Designing a nanobody against a PemK/MazF family toxin

How does a binder cover a surface where acidic and basic side chains lie among greasy ones, spread over loops, strands and helices? That was the problem posed by this site on a type II toxin-antitoxin system PemK/MazF family toxin from Alcaligenaceae. All structures and binding outcomes here were computed, not measured.

Target sequence: MSGRGSLVTVAFQGDLGKPRPALIIQSDLLAEMQSVIVCPITSDIRDTAFRVTIEPNPANGLQSLSQVMVDKIATLSRSKIGKTIGQLDSERMRAVERTLLWVVGIA

Starting nanobody (VHH): EVQLVESGGGVVQPGRSLRLSCAASGFSLRLYYMHWVRQAPGKGLEWIGNIEPVGFANYNPSLKSLVTISRDDSTNTLYLQMNSLRAEDTAIYYCARGPSLPTVLYLRYWGKGTLVTVSS

Co-folded model of the target and the binder:
Amino acid sequence: MSGRGSLVTVAFQGDLGKPRPALIIQSDLLAEMQSVIVCPITSDIRDTAFRVTIEPNPANGLQSLSQVMVDKIATLSRSKIGKTIGQLDSERMRAVERTLLWVVGIA
Amino acid sequence: EVQLVESGGGVVQPGRSLRLSCAASGFSLRLYYMHWVRQAPGKGLEWIGNIEPVGFANYNPSLKSLVTISRDDSTNTLYLQMNSLRAEDTAIYYCARGPSLPTVLYLRYWGKGTLVTVSS
């Protein structure tokens, strides 16, 4: 089962939308929960505060320049999680974490 | 409507310090990643660093001990503090707005630059 920092495919719109990449940010301590907390990933690049940009590489499995949409954090049923594509490196994970605290008003 | 104006450049002696400013208008600095970039005569662009909306700064590893990036949200001004200046730091210094990557690629909005000359 994919854990925190994994990039996975997700069916956000159910069976009407194509699977989209997402970053799992849920604590591994919650791995047995029926739900999973993710941030969607997009290739529609914008220079906004609430997005963390990721260059594609073999470790993360992305095919193009992409952004983690931290402002679109969501809780999903595990049934919406498809395959694992890769893993986000620690430096980019730290950027996502800092951005999340900013987005939710803590930092 | 987005404008970036650098200032504070000039001629300085080696070993001295200099603080550059970048006045932003048309947007709030705190809502974007802001970058400093330089270009020495006859050379390509060199990314210096950026500052995140949360205030965390990231630096080019080769320059990390020599520079500090900060901002003042009340005046919408970005700063670059440079210490122990050397002749090789002679360059045009630009501030820019762009995505969260530590690179000059994809930087969309640029100032006109301010010249720093470190005379030997």

Numbering is sequential along each chain and follows no antibody scheme. Each step edited the running best, initially this nanobody, in its binding loops, CDR1 to CDR3.

Step 1. For valine 54 to isoleucine, in CDR2, predicted affinity showed no real departure from the running best. Both side chains rested against target Trp102 and Ala107, so the extra carbon apparently added little. Binder Ser100 gained hydrogen bonds to target Arg51 and Arg92, but the edit was not kept.

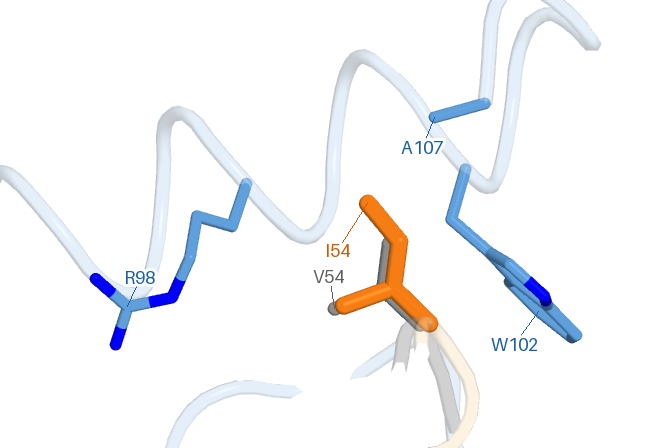
Valine 54 to isoleucine, with the old side chain gray, the new one orange, and target Arg98, Trp102 and Ala107 blue. In every panel, a dashed line is a polar contact in that particular model; a bond that most other predictions lack is treated as absent in the text.

Step 2. Proline 99 to glycine with serine 100 to glycine, in CDR3, was set against the running best, and its predicted binding was inferior. Binder Pro99 had grazed target Asp47 and Thr53, and Ser100 had hydrogen-bonded to that threonine. The variant could not be placed reliably; adjacent glycines may have loosened the loop.

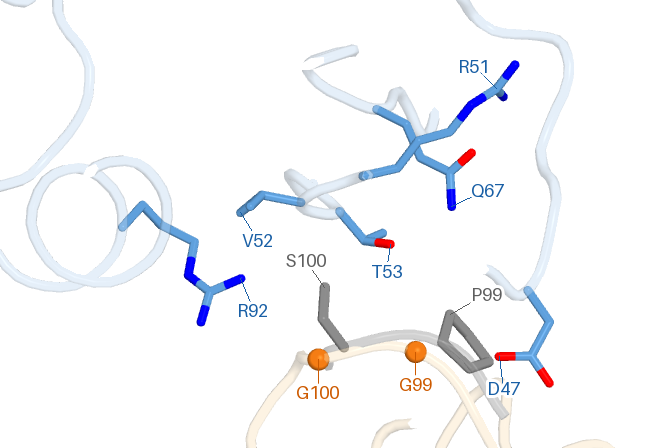
Proline 99 and serine 100 to glycine, with target Asp47, Thr53 and Arg92.

Step 3. Introducing phenylalanine 56 to tryptophan in CDR2 and glycine 98 to glutamine in CDR3 was predicted to lower binding sharply. Binder Phe56 had lain against target Arg98, while Gly98 had skimmed target Asp47. No dependable pose emerged, and either larger residue might have crowded the interface.

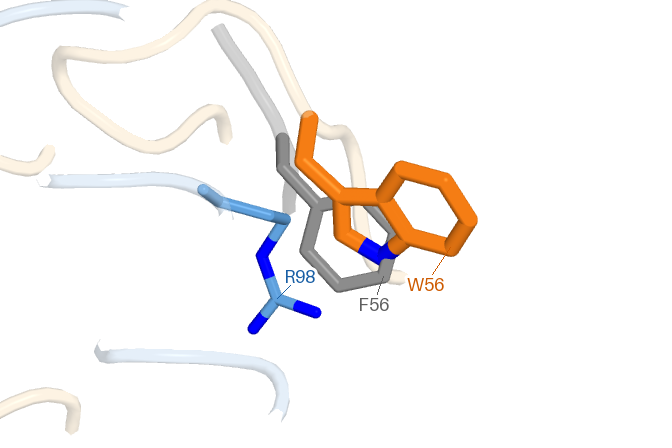
Phenylalanine 56 to tryptophan, with target Arg98.

Step 4. Introducing leucine 31 to isoleucine in CDR1 and glutamate 52 to glycine in CDR2 greatly lowered modelled affinity. Binder Leu31 had touched target Trp102 and shared a backbone hydrogen bond with target Ala49. Binder Glu52 had formed a salt bridge with target Arg98, which glycine cannot do. The new pose was uncertain, and neither edit could be singled out.

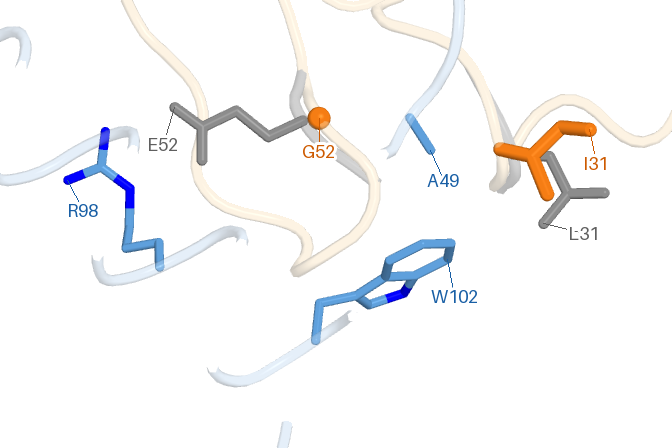
Leucine 31 to isoleucine and glutamate 52 to glycine, laid onto the earlier pose, with target Ala49, Arg98 and Trp102.

Step 5. Bearing valine 54 to glutamate and, in CDR3, leucine 101 to glutamate, the binder was predicted to bind far less strongly. Its valine had met target Trp102 and Ala107, and its leucine target Thr53 and Glu55. The geometry was unresolved, but negative charge plausibly suited neither a nonpolar patch nor an acidic neighbor.

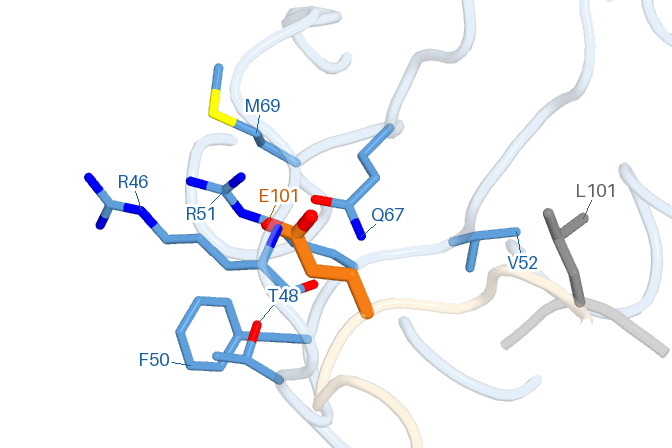
Leucine 101 to glutamate, laid onto the earlier pose, with target Arg46, Arg51 and Gln67.

Step 6. Glutamate 52 to aspartate with glycine 98 to arginine was evaluated, and the binding prediction was strongly unfavorable. No trustworthy pose resulted. The shorter acid may have fallen short of target Arg98, or the new arginine may have lacked room beside target Asp47 despite their opposite charges.

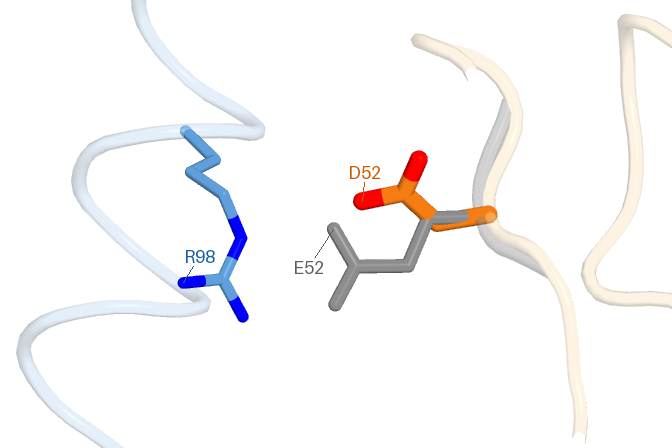
Glutamate 52 to aspartate, laid onto the earlier pose, with target Arg98.

Step 7. For glycine 98 to tyrosine with serine 100 to glutamate, predicted affinity showed a steep decline from the running best. The original residues had bordered target Asp47 and hydrogen-bonded to target Thr53, respectively; their replacements could not be positioned with confidence. Bulk at binder position 98 was again suspect, though it never came alone.

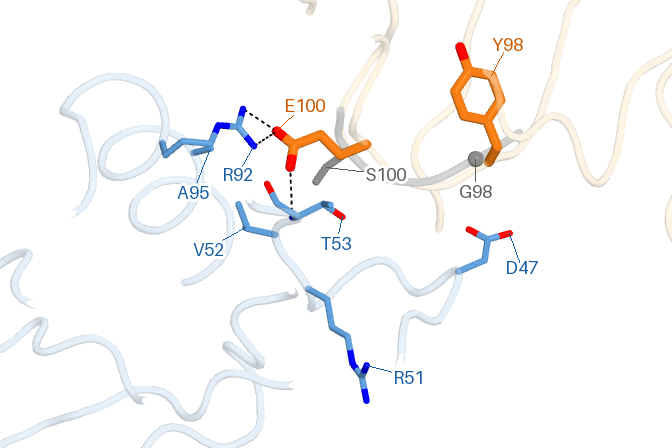
Glycine 98 to tyrosine and serine 100 to glutamate, with target Asp47, Thr53 and Arg92.

Step 8. Tyrosine 32 to asparagine, in CDR1, with valine 54 to tryptophan was set against the running best, and predicted binding was about the same. Binder Asn32 gave up most of the tyrosine's contact with target Asp47 and Thr48, while Trp54 met target Thr99 and Trp102. Binder Leu31 lost its contacts, but Tyr33 engaged target Ala49, so gains may have offset losses. The start remained the running best.

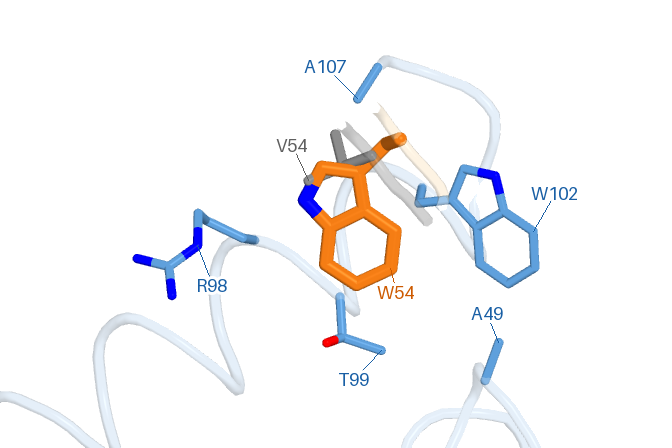
Valine 54 to tryptophan, with target Thr99, Trp102 and Ala107.

Step 9. Introducing proline 99 to leucine was predicted to raise binding. Where proline had only brushed target Asp47 and Thr53, leucine settled against both and reached target Ile45. The backbone of binder Ser100 also gained a hydrogen bond to target Arg92. The longer nonpolar side chain probably filled vacant space, and the edit was carried forward.

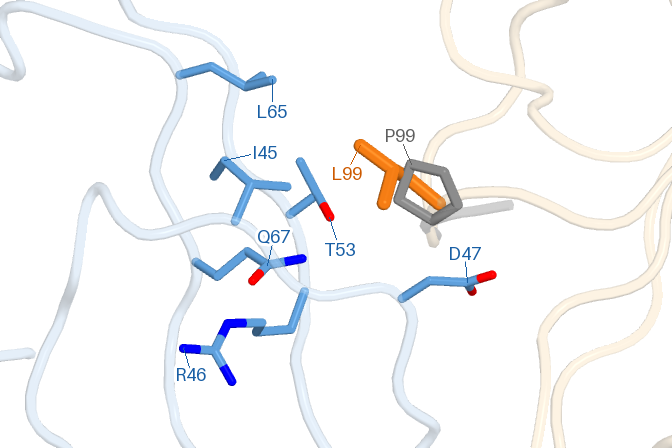
Proline 99 to leucine, with target Ile45, Asp47 and Thr53.

Step 10. Introducing tyrosine 32 to phenylalanine and phenylalanine 56 to asparagine lowered computed affinity. Binder Phe32 kept the contact with target Asp47 and added Thr48, while Asn56 still met target Arg98. The contacts did not explain the decline, though an amide offers arginine less surface than an aromatic ring does.

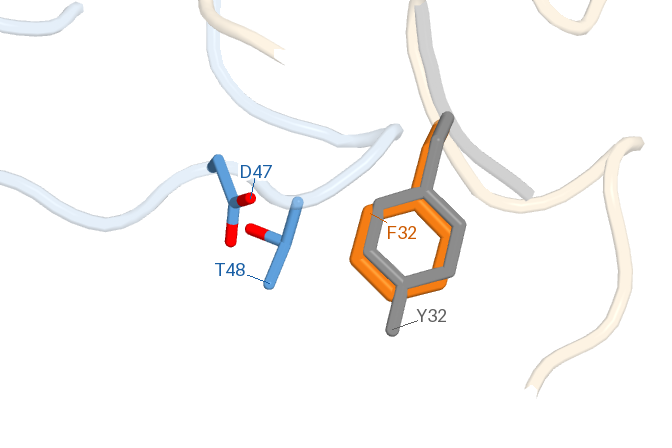
Tyrosine 32 to phenylalanine, with target Asp47 and Thr48.

Step 11. Bearing glutamate 52 to serine and, in CDR3, tyrosine 106 to arginine, the binder was expected to bind much less strongly. Serine could not keep the salt bridge to target Arg98, and arginine put charge where a ring had covered target Leu65. Either could have mattered, and no reliable pose was available.

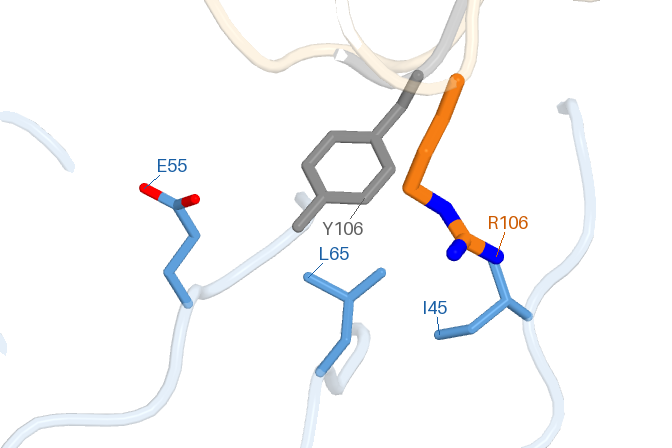
Tyrosine 106 to arginine, with target Ile45, Glu55 and Leu65.

Step 12. Phenylalanine 56 to tryptophan with leucine 101 to lysine was evaluated, and the computed effect on binding was highly unfavorable. Binder Trp56 still lay against target Arg98. Binder Lys101 kept the contacts with target Thr53 and Glu55 but brought positive charge near target Arg92. Repulsion was plausible, although the tryptophan had also featured in the loss at step 3.

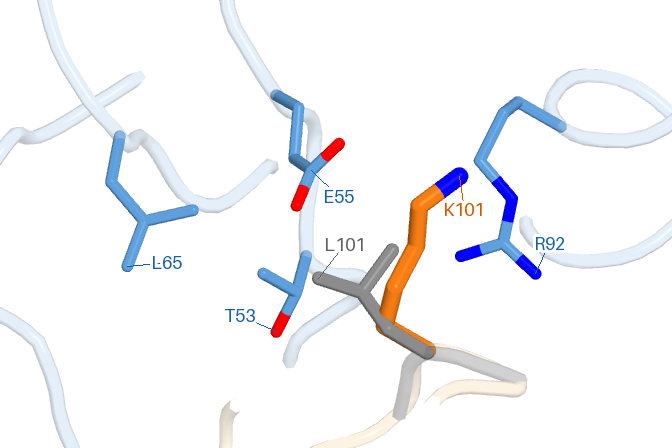
Leucine 101 to lysine, with target Thr53, Glu55 and Arg92.

Step 13. For arginine 30 to methionine, in CDR1, with serine 100 to tryptophan, predicted affinity declined from the running best. Binder position 30 scarcely reached target Trp102 either way. Binder Trp100 traded serine's hydrogen bonds with target Arg51, Thr53 and Arg92 for packing against Val52, Arg92 and Ala95, possibly a poor exchange. Binder Tyr33 gained hydrogen bonds, while Leu31 lost its own.

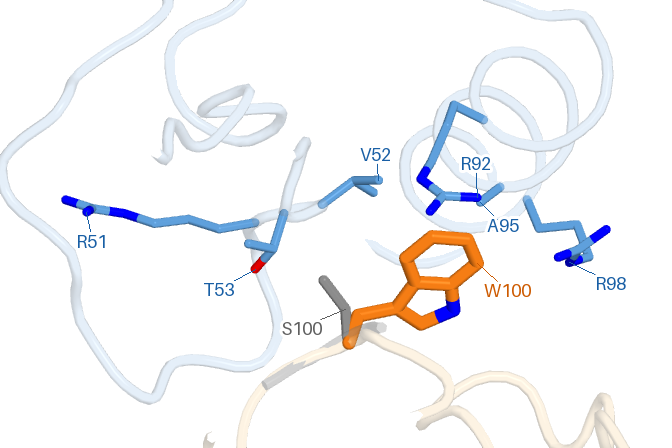
Serine 100 to tryptophan, with target Val52, Thr53, Arg92 and Ala95.

Step 14. Tyrosine 33 to valine in CDR1 with threonine 103 to lysine in CDR3 was set against the running best, and predicted binding was superior. The tyrosine had skirted several target residues, whereas compact Val33 sat against target Ala49. The threonine had lacked a steady partner, whereas Lys103 formed a salt bridge with target Glu55. Either gain may have outweighed a lost hydrogen bond between binder Ser100 and target Thr53. Both edits were kept.

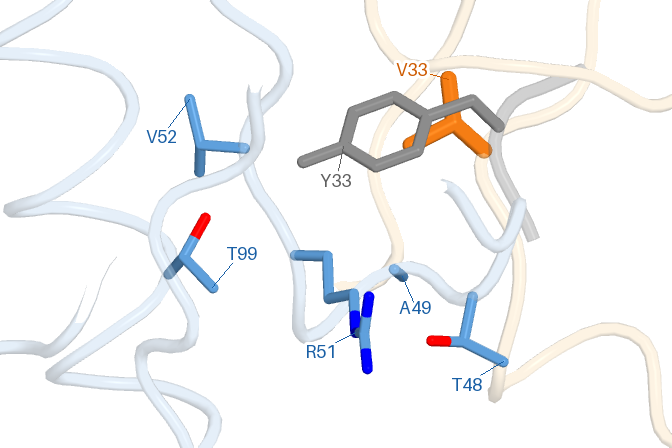
Tyrosine 33 to valine, with target Thr48, Ala49 and Arg51.

Step 15. Introducing arginine 97 to lysine, in CDR3, was predicted to lower binding. Both residues formed a salt bridge with target Asp47, so the contacts left the loss unexplained. Arginine's broad, flat charged group may have met the carboxylate with better geometry.

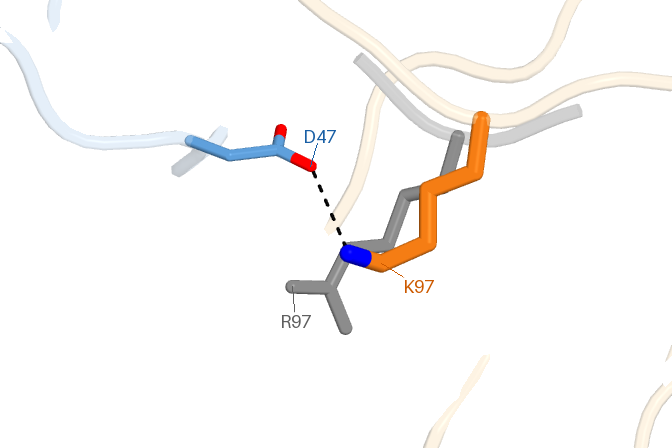
Arginine 97 to lysine, with target Asp47.

Step 16. Introducing valine 54 to isoleucine and, in CDR3, leucine 105 to arginine raised modelled affinity. Binder Ile54 kept target Ala107 as a partner and exchanged Trp102 for Arg98. Binder Leu105 had made no lasting contact, while Arg105 lightly touched target Glu55, perhaps adding electrostatic attraction. Isoleucine alone had been neutral in step 1, but on a different background, so credit remained uncertain. Both edits were kept.

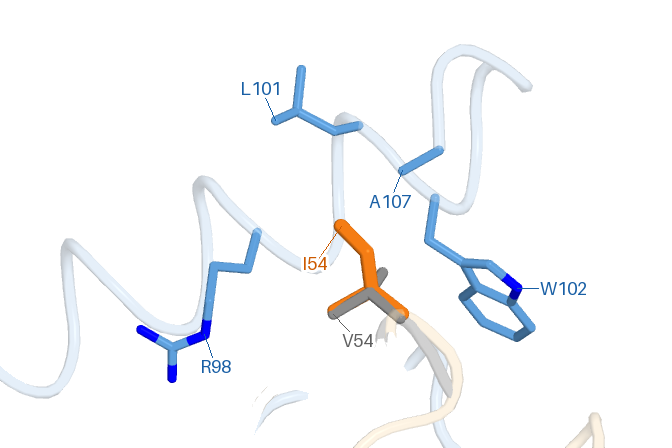
Valine 54 to isoleucine, with target Arg98, Trp102 and Ala107.

The overall best design combined Val33, Ile54, Leu99, Lys103 and Arg105. Its predicted binding ranked far above that of the start, and its interface was modelled with confidence.

Final sequence: EVQLVESGGGVVQPGRSLRLSCAASGFSLRLYVMHWVRQAPGKGLEWIGNIEPIGFANYNPSLKSLVTISRDDSTNTLYLQMNSLRAEDTAIYYCARGLSLPKVRYLRYWGKGTLVTVSS

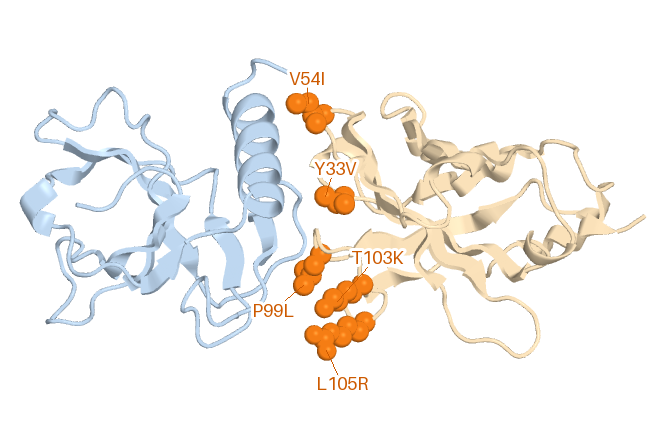
The final complex, with the target pale blue, the binder pale orange and side chains that differ from the start as orange spheres.

Against this target, the predictions favored matched charges: binder Glu52 with target Arg98, binder Arg97 (in preference to lysine) with target Asp47, and binder Lys103, perhaps aided by Arg105, with target Glu55. They also favored nonpolar packing, most clearly leucine at binder position 99 against target Ile45 and Thr53. Binder Leu31, Val33, Pro53 and Ile54 covered the patch of target Ala49, Trp102 and Ala107, while the binder's aromatic Tyr32, Phe56 and Tyr106 met target Asp47, Arg98 and Leu65, respectively. Beside target Thr53, the preferred binder residues were a small hydrogen-bonding serine at 100 and an uncharged leucine at 101.

The predictions disfavored binders that enlarged Gly98, replaced Glu52, Phe56 or Ser100, or put charge at position 101 or 106. Those cautions all came from paired edits, so each remained an inference about the individual position.